# Reading an Antibody Interface: Substitutions Against a DUF4164 Family Protein

The target is a DUF4164 family protein from Pseudomonadota, and the antibody covers a surface built from its helices. That surface mixes oily patches with many charged side chains, acidic and basic ones close together. A binder here has to bury the oily parts and match each charge with its opposite.

Every structure here is modelled, and whether a substitution strengthens, weakens or preserves binding is likewise computed, not measured.

Target sequence: MADGNDAQRELNEITGALDVLFTLRVEFATWLEEAQSEERKEELDNVFRHVAAMEEEFQRRREAIAKQLAGG

Starting antibody, heavy chain (HC) and light chain (LC): VH: QVQLVQSGAEVKKPGSSVKVSCKASGGSPNRPIVSWVRQAPGQGLEWMGGIIRPRGKTNYAQKFQGRVTITADESTSTAYMELSSLRSEDTAVYYCARVDNDNFGALAIWGQGTMVTVSS VL: DIQMTQSPSTLSASVGDRVTITCRASRDIIKELAWYQQKPGKAPKLLIYLADSLGSGVPSRFSGSGSGTEFTLTISSLQPDDFATYYCQQYLLFLSFTFGGGTKVEIK

Predicted starting complex, target first:
């Protein structure tokens, strides 16, 4: 069982990573709205979806750490 | 805690326009996405459009395209939604809502709502 | 546009019941789905984000599940405070959000 300081540090790091990923999705959403062709839209949509998938992965890690800190 | 305070209720005539404000206070100052959602009496929630701050990029639901304009004033932390050519079926409560980084695009923060009544 | 089909539209239940509400997306939205609770005269309140993550201050009797196109909100033991209308909402495409039609949970 990791102690509370180690788990809290990891939680902070994961939260920081999620902030970066969210910022990236906002930028891609902007580029998607600016796209002029269906081909460009599809390319940006694909990248956008990959960023969303990474966010989900980090959120699962964040939830696990939060459960650990609550004594689980 | 971020709070969203909207302008007061309005009564409008058909064919006119309404502009609703949504001011953010407290908490983190710049969340990037503000959405406008309306709800007619007894009906469900309907997304109208949104704006990405501070870039000012907007997008609108097809149903409202051409009638809705969403803007933001970064210096006052206030977003605006203007709906033109009002009809009686535009009678609804209009909400502003913001994305919170902790909730990954979900609308975590909602204003209190603004009732707009369109009647002759 | 991504269509969200929510069922049932109305649900009658008693305190203590297990309640299940379903939401289907017209295309794969991964887990970019939120659930909201709304009581009459009030703004919606976020319950669940990322399909299964609990919002701040939301009781643990609420849970979400699903990915891709089919999602479920579950209330494990209905309480008096839970009689409300519930909405799902996709947010995969920022600035192109869509709500489900809503599910009104009424006292039996």
């Amino acid at each position: 069982m990791a102690d509370g300081n180690d788990a809290q540090r990891e939680l902070n790091e994961i939260t920081g990573a999620l902030d970066v990923l969210f910022t990236l999705r906002v930028e891609f959403a902007t580029w998607l709205e600016e796209a002029q062709s269906e081909e460009r839209k599809e390319e940006l949509d694909n990248v956008f979806r990959h960023v969303a998938a990474m966010e989900e992965e980090f959120q699962r890690r964040r939830e696990a750490i939060a459960k650990q800190l609550a004594g689980g | 805690q971020v709070q969203l305070v909207q302008s007061g209720a309005e009564v409008k005539k058909p064919g006119s326009s309404v502009k609703v404000s949504c001011k953010a206070s407290g908490g983190s100052p710049n969340r990037p996405i503000v959405s406008w959602v309306r709800q007619a009496p007894g009906q469900g929630l309907e997304w109208m459009g949104g704006i990405i701050r501070p870039r000012g990029k907007t997008n609108y639901a097809q149903k409202f395209q051409g009638r809705v304009t969403i803007t933001a004033d970064e210096s006052t932390s206030t977003a605006y939604m203007e709906l033109s050519s009002l009809r009686s079926e535009d009678t609804a409560v209009y909400y502003c809502a913001r994305v919170d980084n902790d909730n990954f695009g979900a609308l975590a923060i909602w204003g209190q709502g603004t009732m707009v009544t369109v009647s002759s | 546009d991504i269509q969200m089909t929510q069922s049932p539209s109305t649900l009658s239940a008693s305190v203590g019941d297990r309640v299940t509400i379903t939401c289907r997306a017209s295309r794969d939205i991964i887990k970019e789905l939120a659930w909201y609770q709304q009581k009459p005269g009030k703004a919606p309140k976020l319950l669940i984000y990322l399909a299964d993550s609990l919002g701040s201050g939301v009781p643990s009797r609420f849970s979400g599940s699903g990915s891709g196109t089919e999602f479920t909100l579950t209330i494990s033991s209905l309480q008096p405070d839970d009689f409300a209308t519930y909405y799902c909402q996709q947010y995969l495409l920022f600035l192109s959000f869509t709500f489900g039609g809503g599910t009104k949970v009424e006292i039996k």

Residues are numbered sequentially along each chain. In the starting model, HC P32 and LC F94 pack on target F22, while HC F104 reaches target L18, Q59 and R62. HC R55 pairs with target E27. LC CDR1 lies along target R49 and E56, and LC L92 and L93 sit near target R25 and F48. Each round below tests its substitutions on the current lead, the best design so far.

## Round 1: HC N101D

N101 sits in HC CDR3 and makes no steady contact with the target. The substitution adds a negative charge there.

Predicted binding is essentially unchanged, and the current lead stays. D101 finds no steady partner either. HC K57 and N59 pick up contacts with target T30, E34 and E33, but these bring no predicted gain.

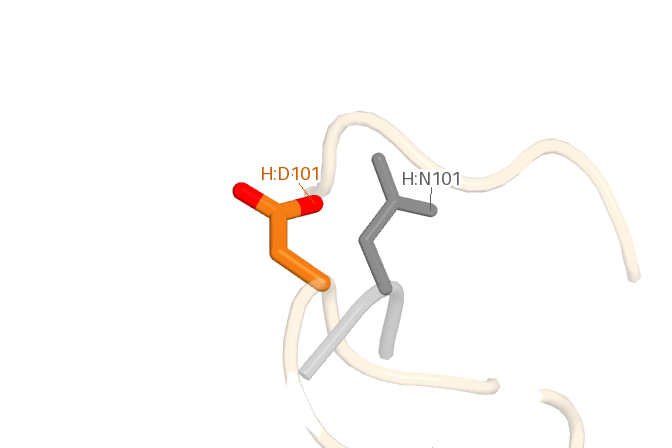
HC N101D, with the old binder laid onto the new pose, the old side chain gray and the new one orange; no target residue (blue) is close enough to be drawn. Here and below, any dashes link polar atoms that lie close in one sampled model; only those that persist from model to model count as bonds in the text.

## Round 2: LC K31R and D52H

K31, in LC CDR1, packs on target E56 and forms a salt bridge with it, with the like charge of target R60 nearby. D52, in LC CDR2, has no steady contact. Both change together.

The pair is predicted to be harmless but no improvement, so it is not carried forward. R31 keeps the packing and the salt bridge to E56, and H52 still touches nothing steadily. Arginine probably does much the same job as lysine here, as both are positive.

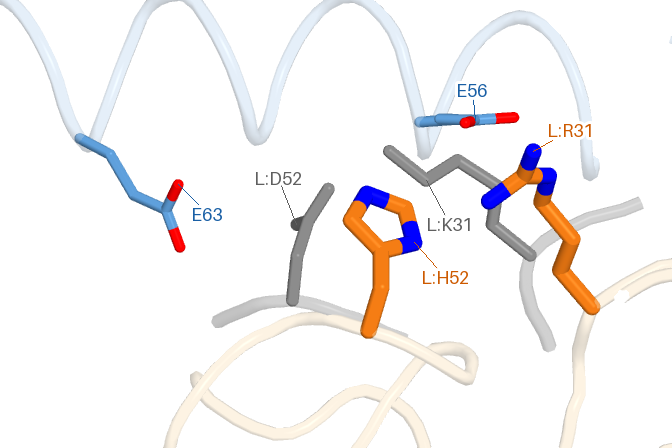
LC K31R and D52H, with target E56 and E63.

## Round 3: LC K31E

The same K31 now has its charge reversed, putting its salt bridge with target E56 at stake.

Predicted affinity is higher, and K31E joins the current lead. E31 pairs with target R60 and now sits near the like charge of E56, so one attraction and one repulsion trade places. That exchange alone doesn't explain the gain. HC I33 also packs on target F22, and the backbone of HC N101 hydrogen-bonds to target R62, which may contribute.

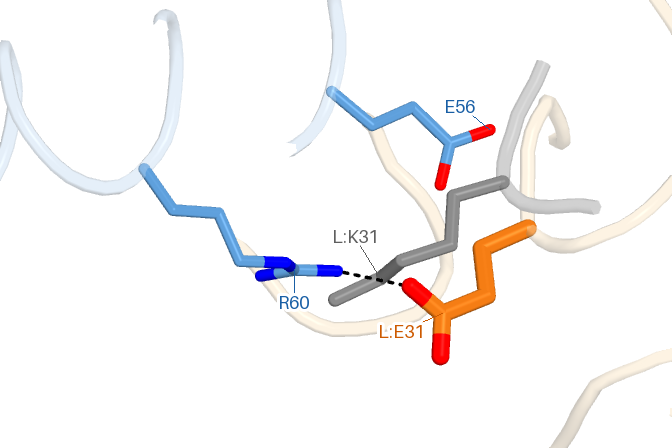
LC K31E, with target E56 and R60.

## Round 4: LC L93S and F94Y

Both residues are in LC CDR3. L93 only grazes target F48, while F94 packs on target F22, R25 and V26. The substitutions give the first a small polar side chain and the second a hydroxyl on its ring.

Together they are predicted to be helpful, and both are kept. Y94 still packs on F22 and R25, adds packing on E55, and hydrogen-bonds to R25 and E55. S93 makes only slight contact with A29 and F48. Tyrosine plausibly suits a spot where oily and charged residues meet, but the two effects can't be separated.

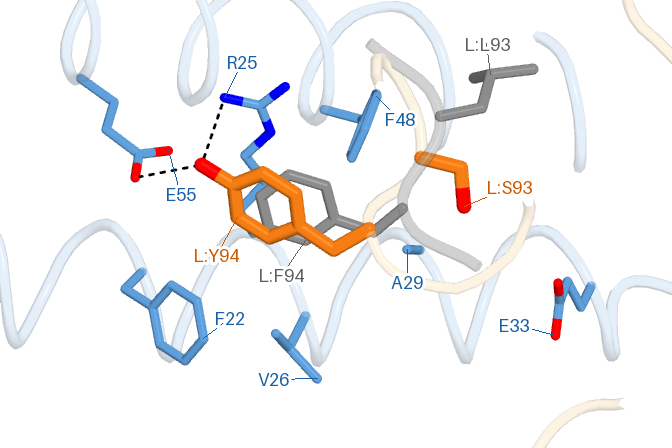
LC F94Y and L93S, with target F22, R25, V26, A29, E33, F48 and E55.

## Round 5: LC I30L

I30, in LC CDR1, lies only lightly against target R49, A52 and E56. Leucine is the same size but branches differently.

Predicted binding is stronger, and L30 enters the current lead. It packs firmly on A52, A53 and E56. The likely reason is shape: leucine seems to fit this small, alanine-lined patch better than isoleucine.

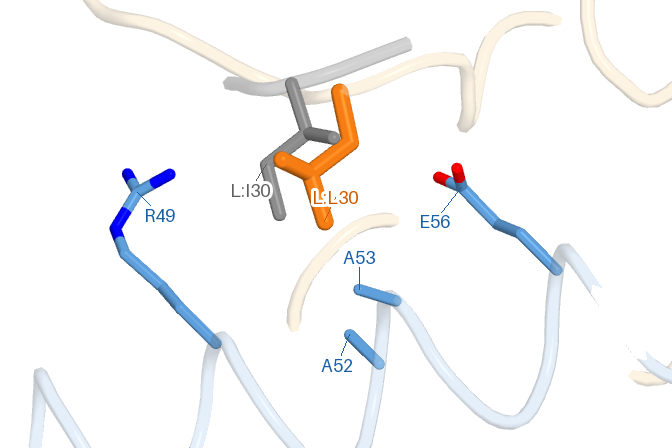
LC I30L, with target R49, A52, A53 and E56.

## Round 6: LC Y49L and S93A

Y49 is a framework residue that packs on target E63 and hydrogen-bonds to it. S93 still makes only slight contact with A29 and F48. Both lose their hydroxyl groups here.

The pair is predicted to be harmful, and the current lead stands. Neither L49 nor A93 has a steady contact, and LC Y94 and L95 lose packing as well. Leucine can't hydrogen-bond through its side chain to an acid such as E63, which may matter, though the pair leaves the blame unassigned.

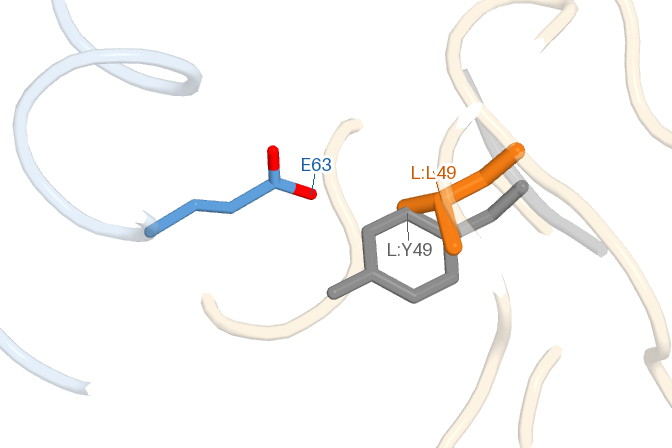
LC Y49L, with target E63.

## Round 7: HC F104G and LC L95D

F104, in HC CDR3, packs on target L18 and E55. L95, in LC CDR3, packs on target A29 and T30. One substitution strips away an aromatic ring; the other swaps an oily side chain for an acid.

Predicted affinity is lower, so neither is carried forward. G104 only skims Q59 and R62, and D95 sits near the like charge of E33. Lost packing and added repulsion are both plausible causes, and this round can't weigh them separately.

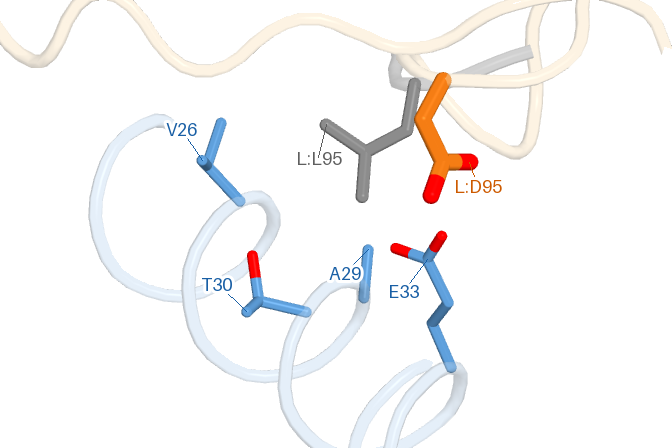
LC L95D, with target V26, A29, T30 and E33.

## Round 8: LC D52P and L95Y

In the current lead, D52 forms a salt bridge with target R60, and L95 packs on A29 and T30. Proline removes the charge, while tyrosine brings a larger, aromatic side chain.

The combination is predicted to be harmful and is dropped. P52 has no steady contact, and Y95 packs on A29 and E33 but no longer on T30. Losing the charge pair with R60 probably hurts, but Y95 may share the blame.

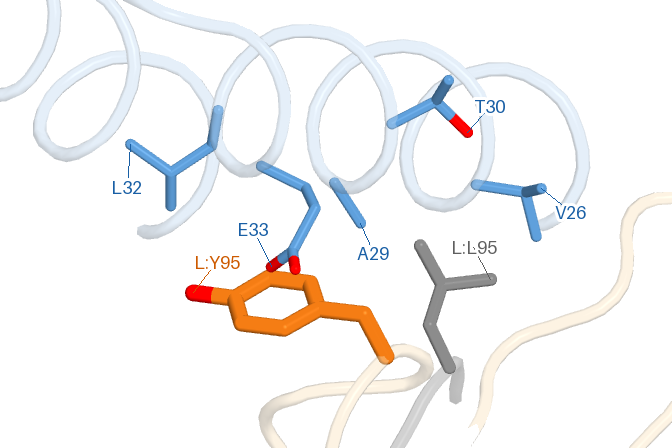
LC L95Y, with target V26, A29, T30, L32 and E33.

## Round 9: HC R55S

R55, in HC CDR2, forms a salt bridge with target E27. Serine is short and uncharged.

Predicted binding is weaker, and R55 remains. S55 makes no steady contact, and LC L50 and L95 also lose some packing. With this change made alone, the simplest inference is that E27 needs a positive partner.

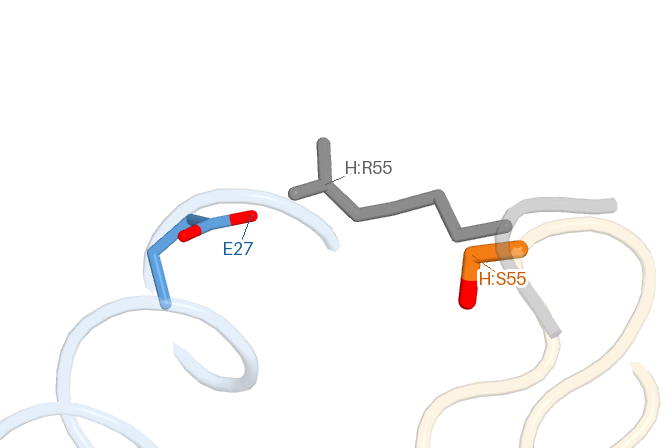
HC R55S, with target E27.

## Round 10: HC N103T

N103, in HC CDR3, just brushes target Q59. Threonine is similar in size and still polar.

The prediction shows no real difference, and the current lead is kept. T103 has no steady contact of its own. Since N103 contributed so little, there was probably not much to lose.

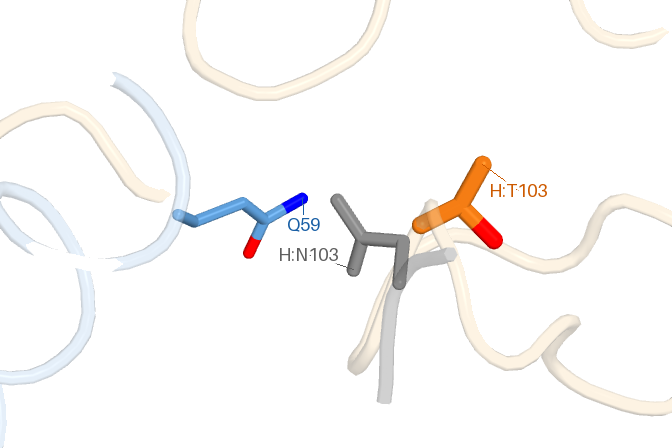
HC N103T, with target Q59.

## Round 11: HC I52R

I52, in HC CDR2, packs on target F22 and V26. Arginine makes this oily position long and positively charged.

Predicted affinity is lower, and the substitution is not kept. R52 still packs on V26 and gains a hydrogen bond to T30, but loses F22. HC F104 and LC Y94 also give up contacts. A charged side chain is likely a poor match for the oily surface around F22.

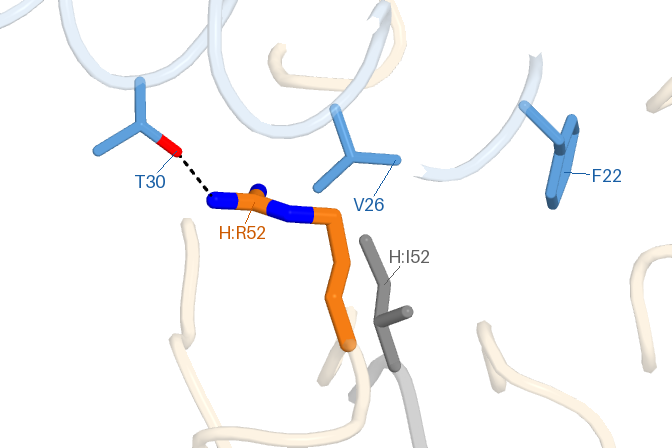
HC I52R, with target F22, V26 and T30.

## Round 12: HC N103D

Position 103 is tested again, this time with an acid in place of the asparagine that brushes Q59.

Predicted binding stays level, so N103 remains. D103 does form a hydrogen bond to Q59, while LC L95 loses its packing on T30. The new bond may simply be offset elsewhere.

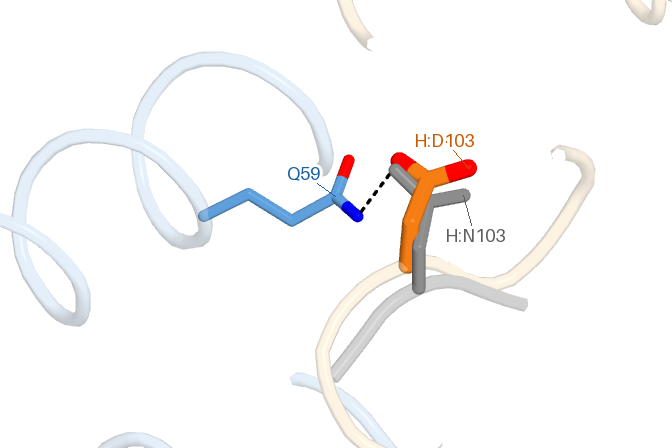
HC N103D, with target Q59.

## Round 13: LC S53E

S53, in LC CDR2, lightly touches target R60 and E63, two residues of opposite charge. Glutamate adds length and a negative charge.

This is predicted to be harmless without being helpful, and S53 stays. E53 forms a salt bridge with R60 but lies against the like charge of E63. Attraction and repulsion plausibly cancel.

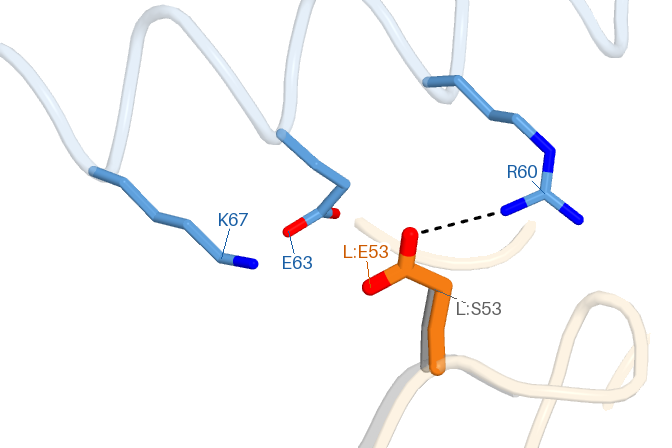
LC S53E, with target R60, E63 and K67.

## Round 14: LC L92K

L92, in LC CDR3, packs on target F48, and its backbone hydrogen-bonds to R25. Lysine puts a positive charge at this oily contact.

Predicted binding is far weaker, and L92 is retained. The model no longer settles on a trustworthy arrangement, so no new contacts can be read. A positive charge near F48 and R25 is a likely cause.

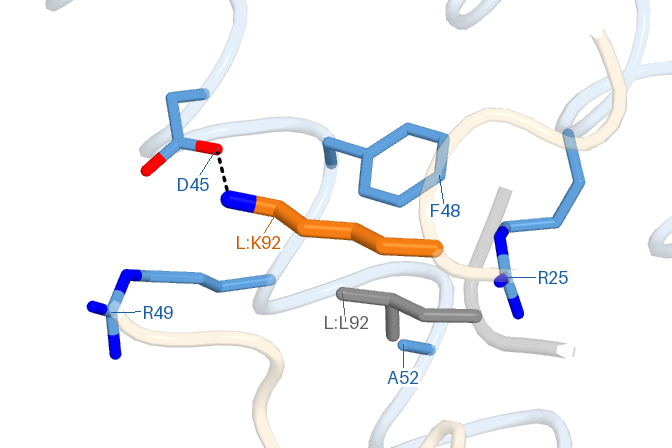
LC L92K, with target R25, D45, F48, R49 and A52.

## Round 15: LC L92V

The same leucine is shortened to valine, which remains oily.

Predicted affinity is again much lower, and the current lead is unchanged. V92 keeps the backbone hydrogen bond to R25 but loses the packing on F48. Valine is probably too short to fill the space leucine occupies.

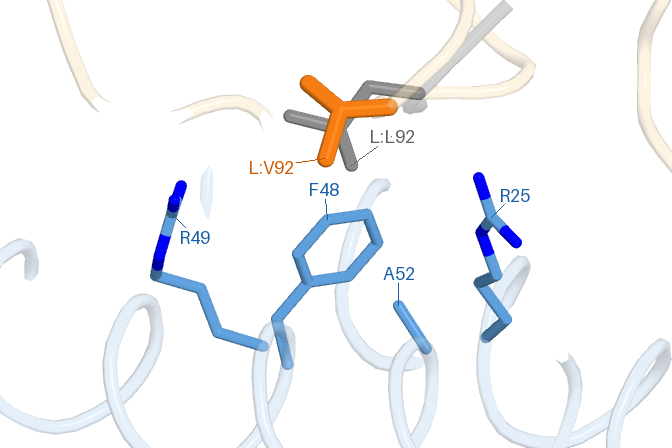
LC L92V, with target R25, F48, R49 and A52.

## Round 16: LC L92D

Now the leucine becomes an aspartate, whose charge is opposite to that of nearby R25.

The substitution is predicted to be severely harmful and is set aside. D92 keeps the backbone hydrogen bond and even gains a salt bridge with R25, yet packing on F48 is gone. The new charge pair apparently can't make up for that oily contact.

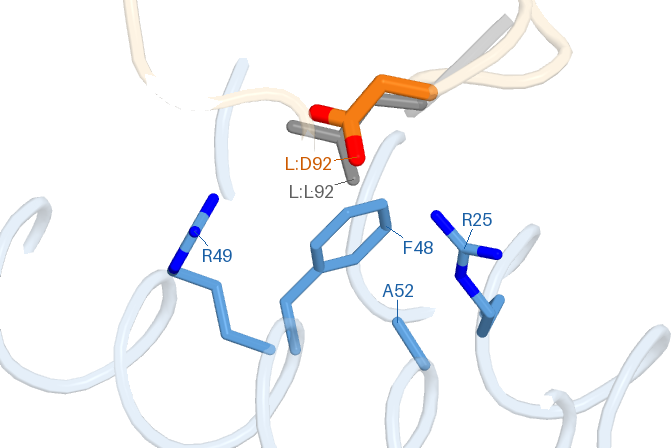
LC L92D, with target R25, F48, R49 and A52.

## Round 17: LC E32S

E32, in LC CDR1, forms a salt bridge with target R25 but also packs against E56, a like charge. Serine is smaller and neutral.

Predicted binding is stronger, and S32 is carried forward. It hydrogen-bonds to both R25 and E56, and its backbone also bonds to E56. Relief from the repulsion at E56 probably outweighs the lost salt bridge.

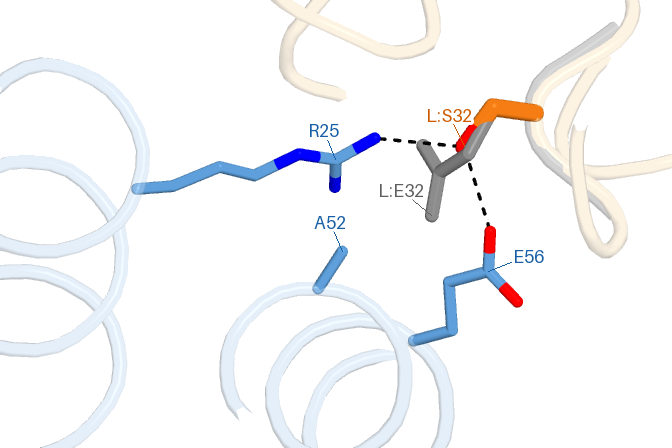
LC E32S, with target R25, A52 and E56.

## The final design

The last lead is the best design overall, with predicted affinity far higher than the start. It carries LC I30L, K31E, E32S, L93S and F94Y; the heavy chain is unchanged.

Final antibody, HC and LC: VH: QVQLVQSGAEVKKPGSSVKVSCKASGGSPNRPIVSWVRQAPGQGLEWMGGIIRPRGKTNYAQKFQGRVTITADESTSTAYMELSSLRSEDTAVYYCARVDNDNFGALAIWGQGTMVTVSS VL: DIQMTQSPSTLSASVGDRVTITCRASRDILESLAWYQQKPGKAPKLLIYLADSLGSGVPSRFSGSGSGTEFTLTISSLQPDDFATYYCQQYLSYLSFTFGGGTKVEIK

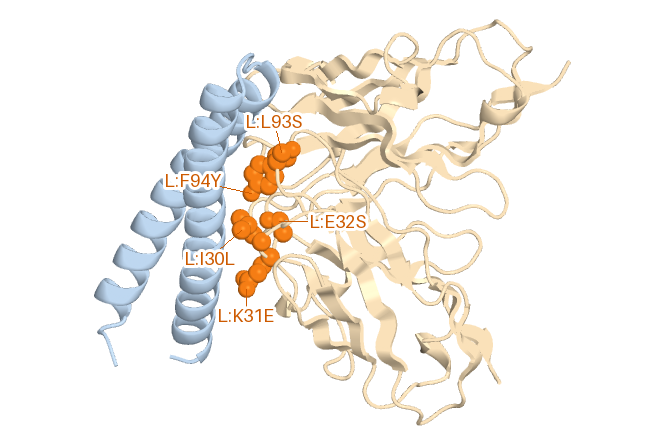
The whole final complex, with the target pale blue, the binder pale orange, and the side chains that differ from the start as orange spheres.

## What this target wants from a binder

The predictions favor oily side chains where the target is oily. LC L92 is the least forgiving position: lysine, valine and aspartate all fail badly there, so leucine against F48 is worth protecting. HC I52 should stay oily beside F22 and V26, and LC L30 suits the patch around A52 and A53. HC F104 and LC L95 also pack well, but their replacements were tested only in pairs, so their individual importance is less certain.

Charges need the right partner. HC position 55 calls for a positive side chain facing E27. At LC 31, glutamate facing R60 is favored over lysine, while a small, neutral serine at LC 32 is favored over an acid beside E56. LC D52 pairs with R60 and LC Y49 bonds to E63; both look worth keeping, though each was changed only alongside another residue.

LC position 94 seems to suit an aromatic ring with a hydroxyl, able to pack on F22 and bond to R25 and E55, with the same caution about paired changes. HC 101 and 103 and LC 53 tolerate the substitutions tried but offer no predicted gain. Above all, avoid placing charge on the oily contacts, or an acid where E33, E56 or E63 lies close with no compensating partner.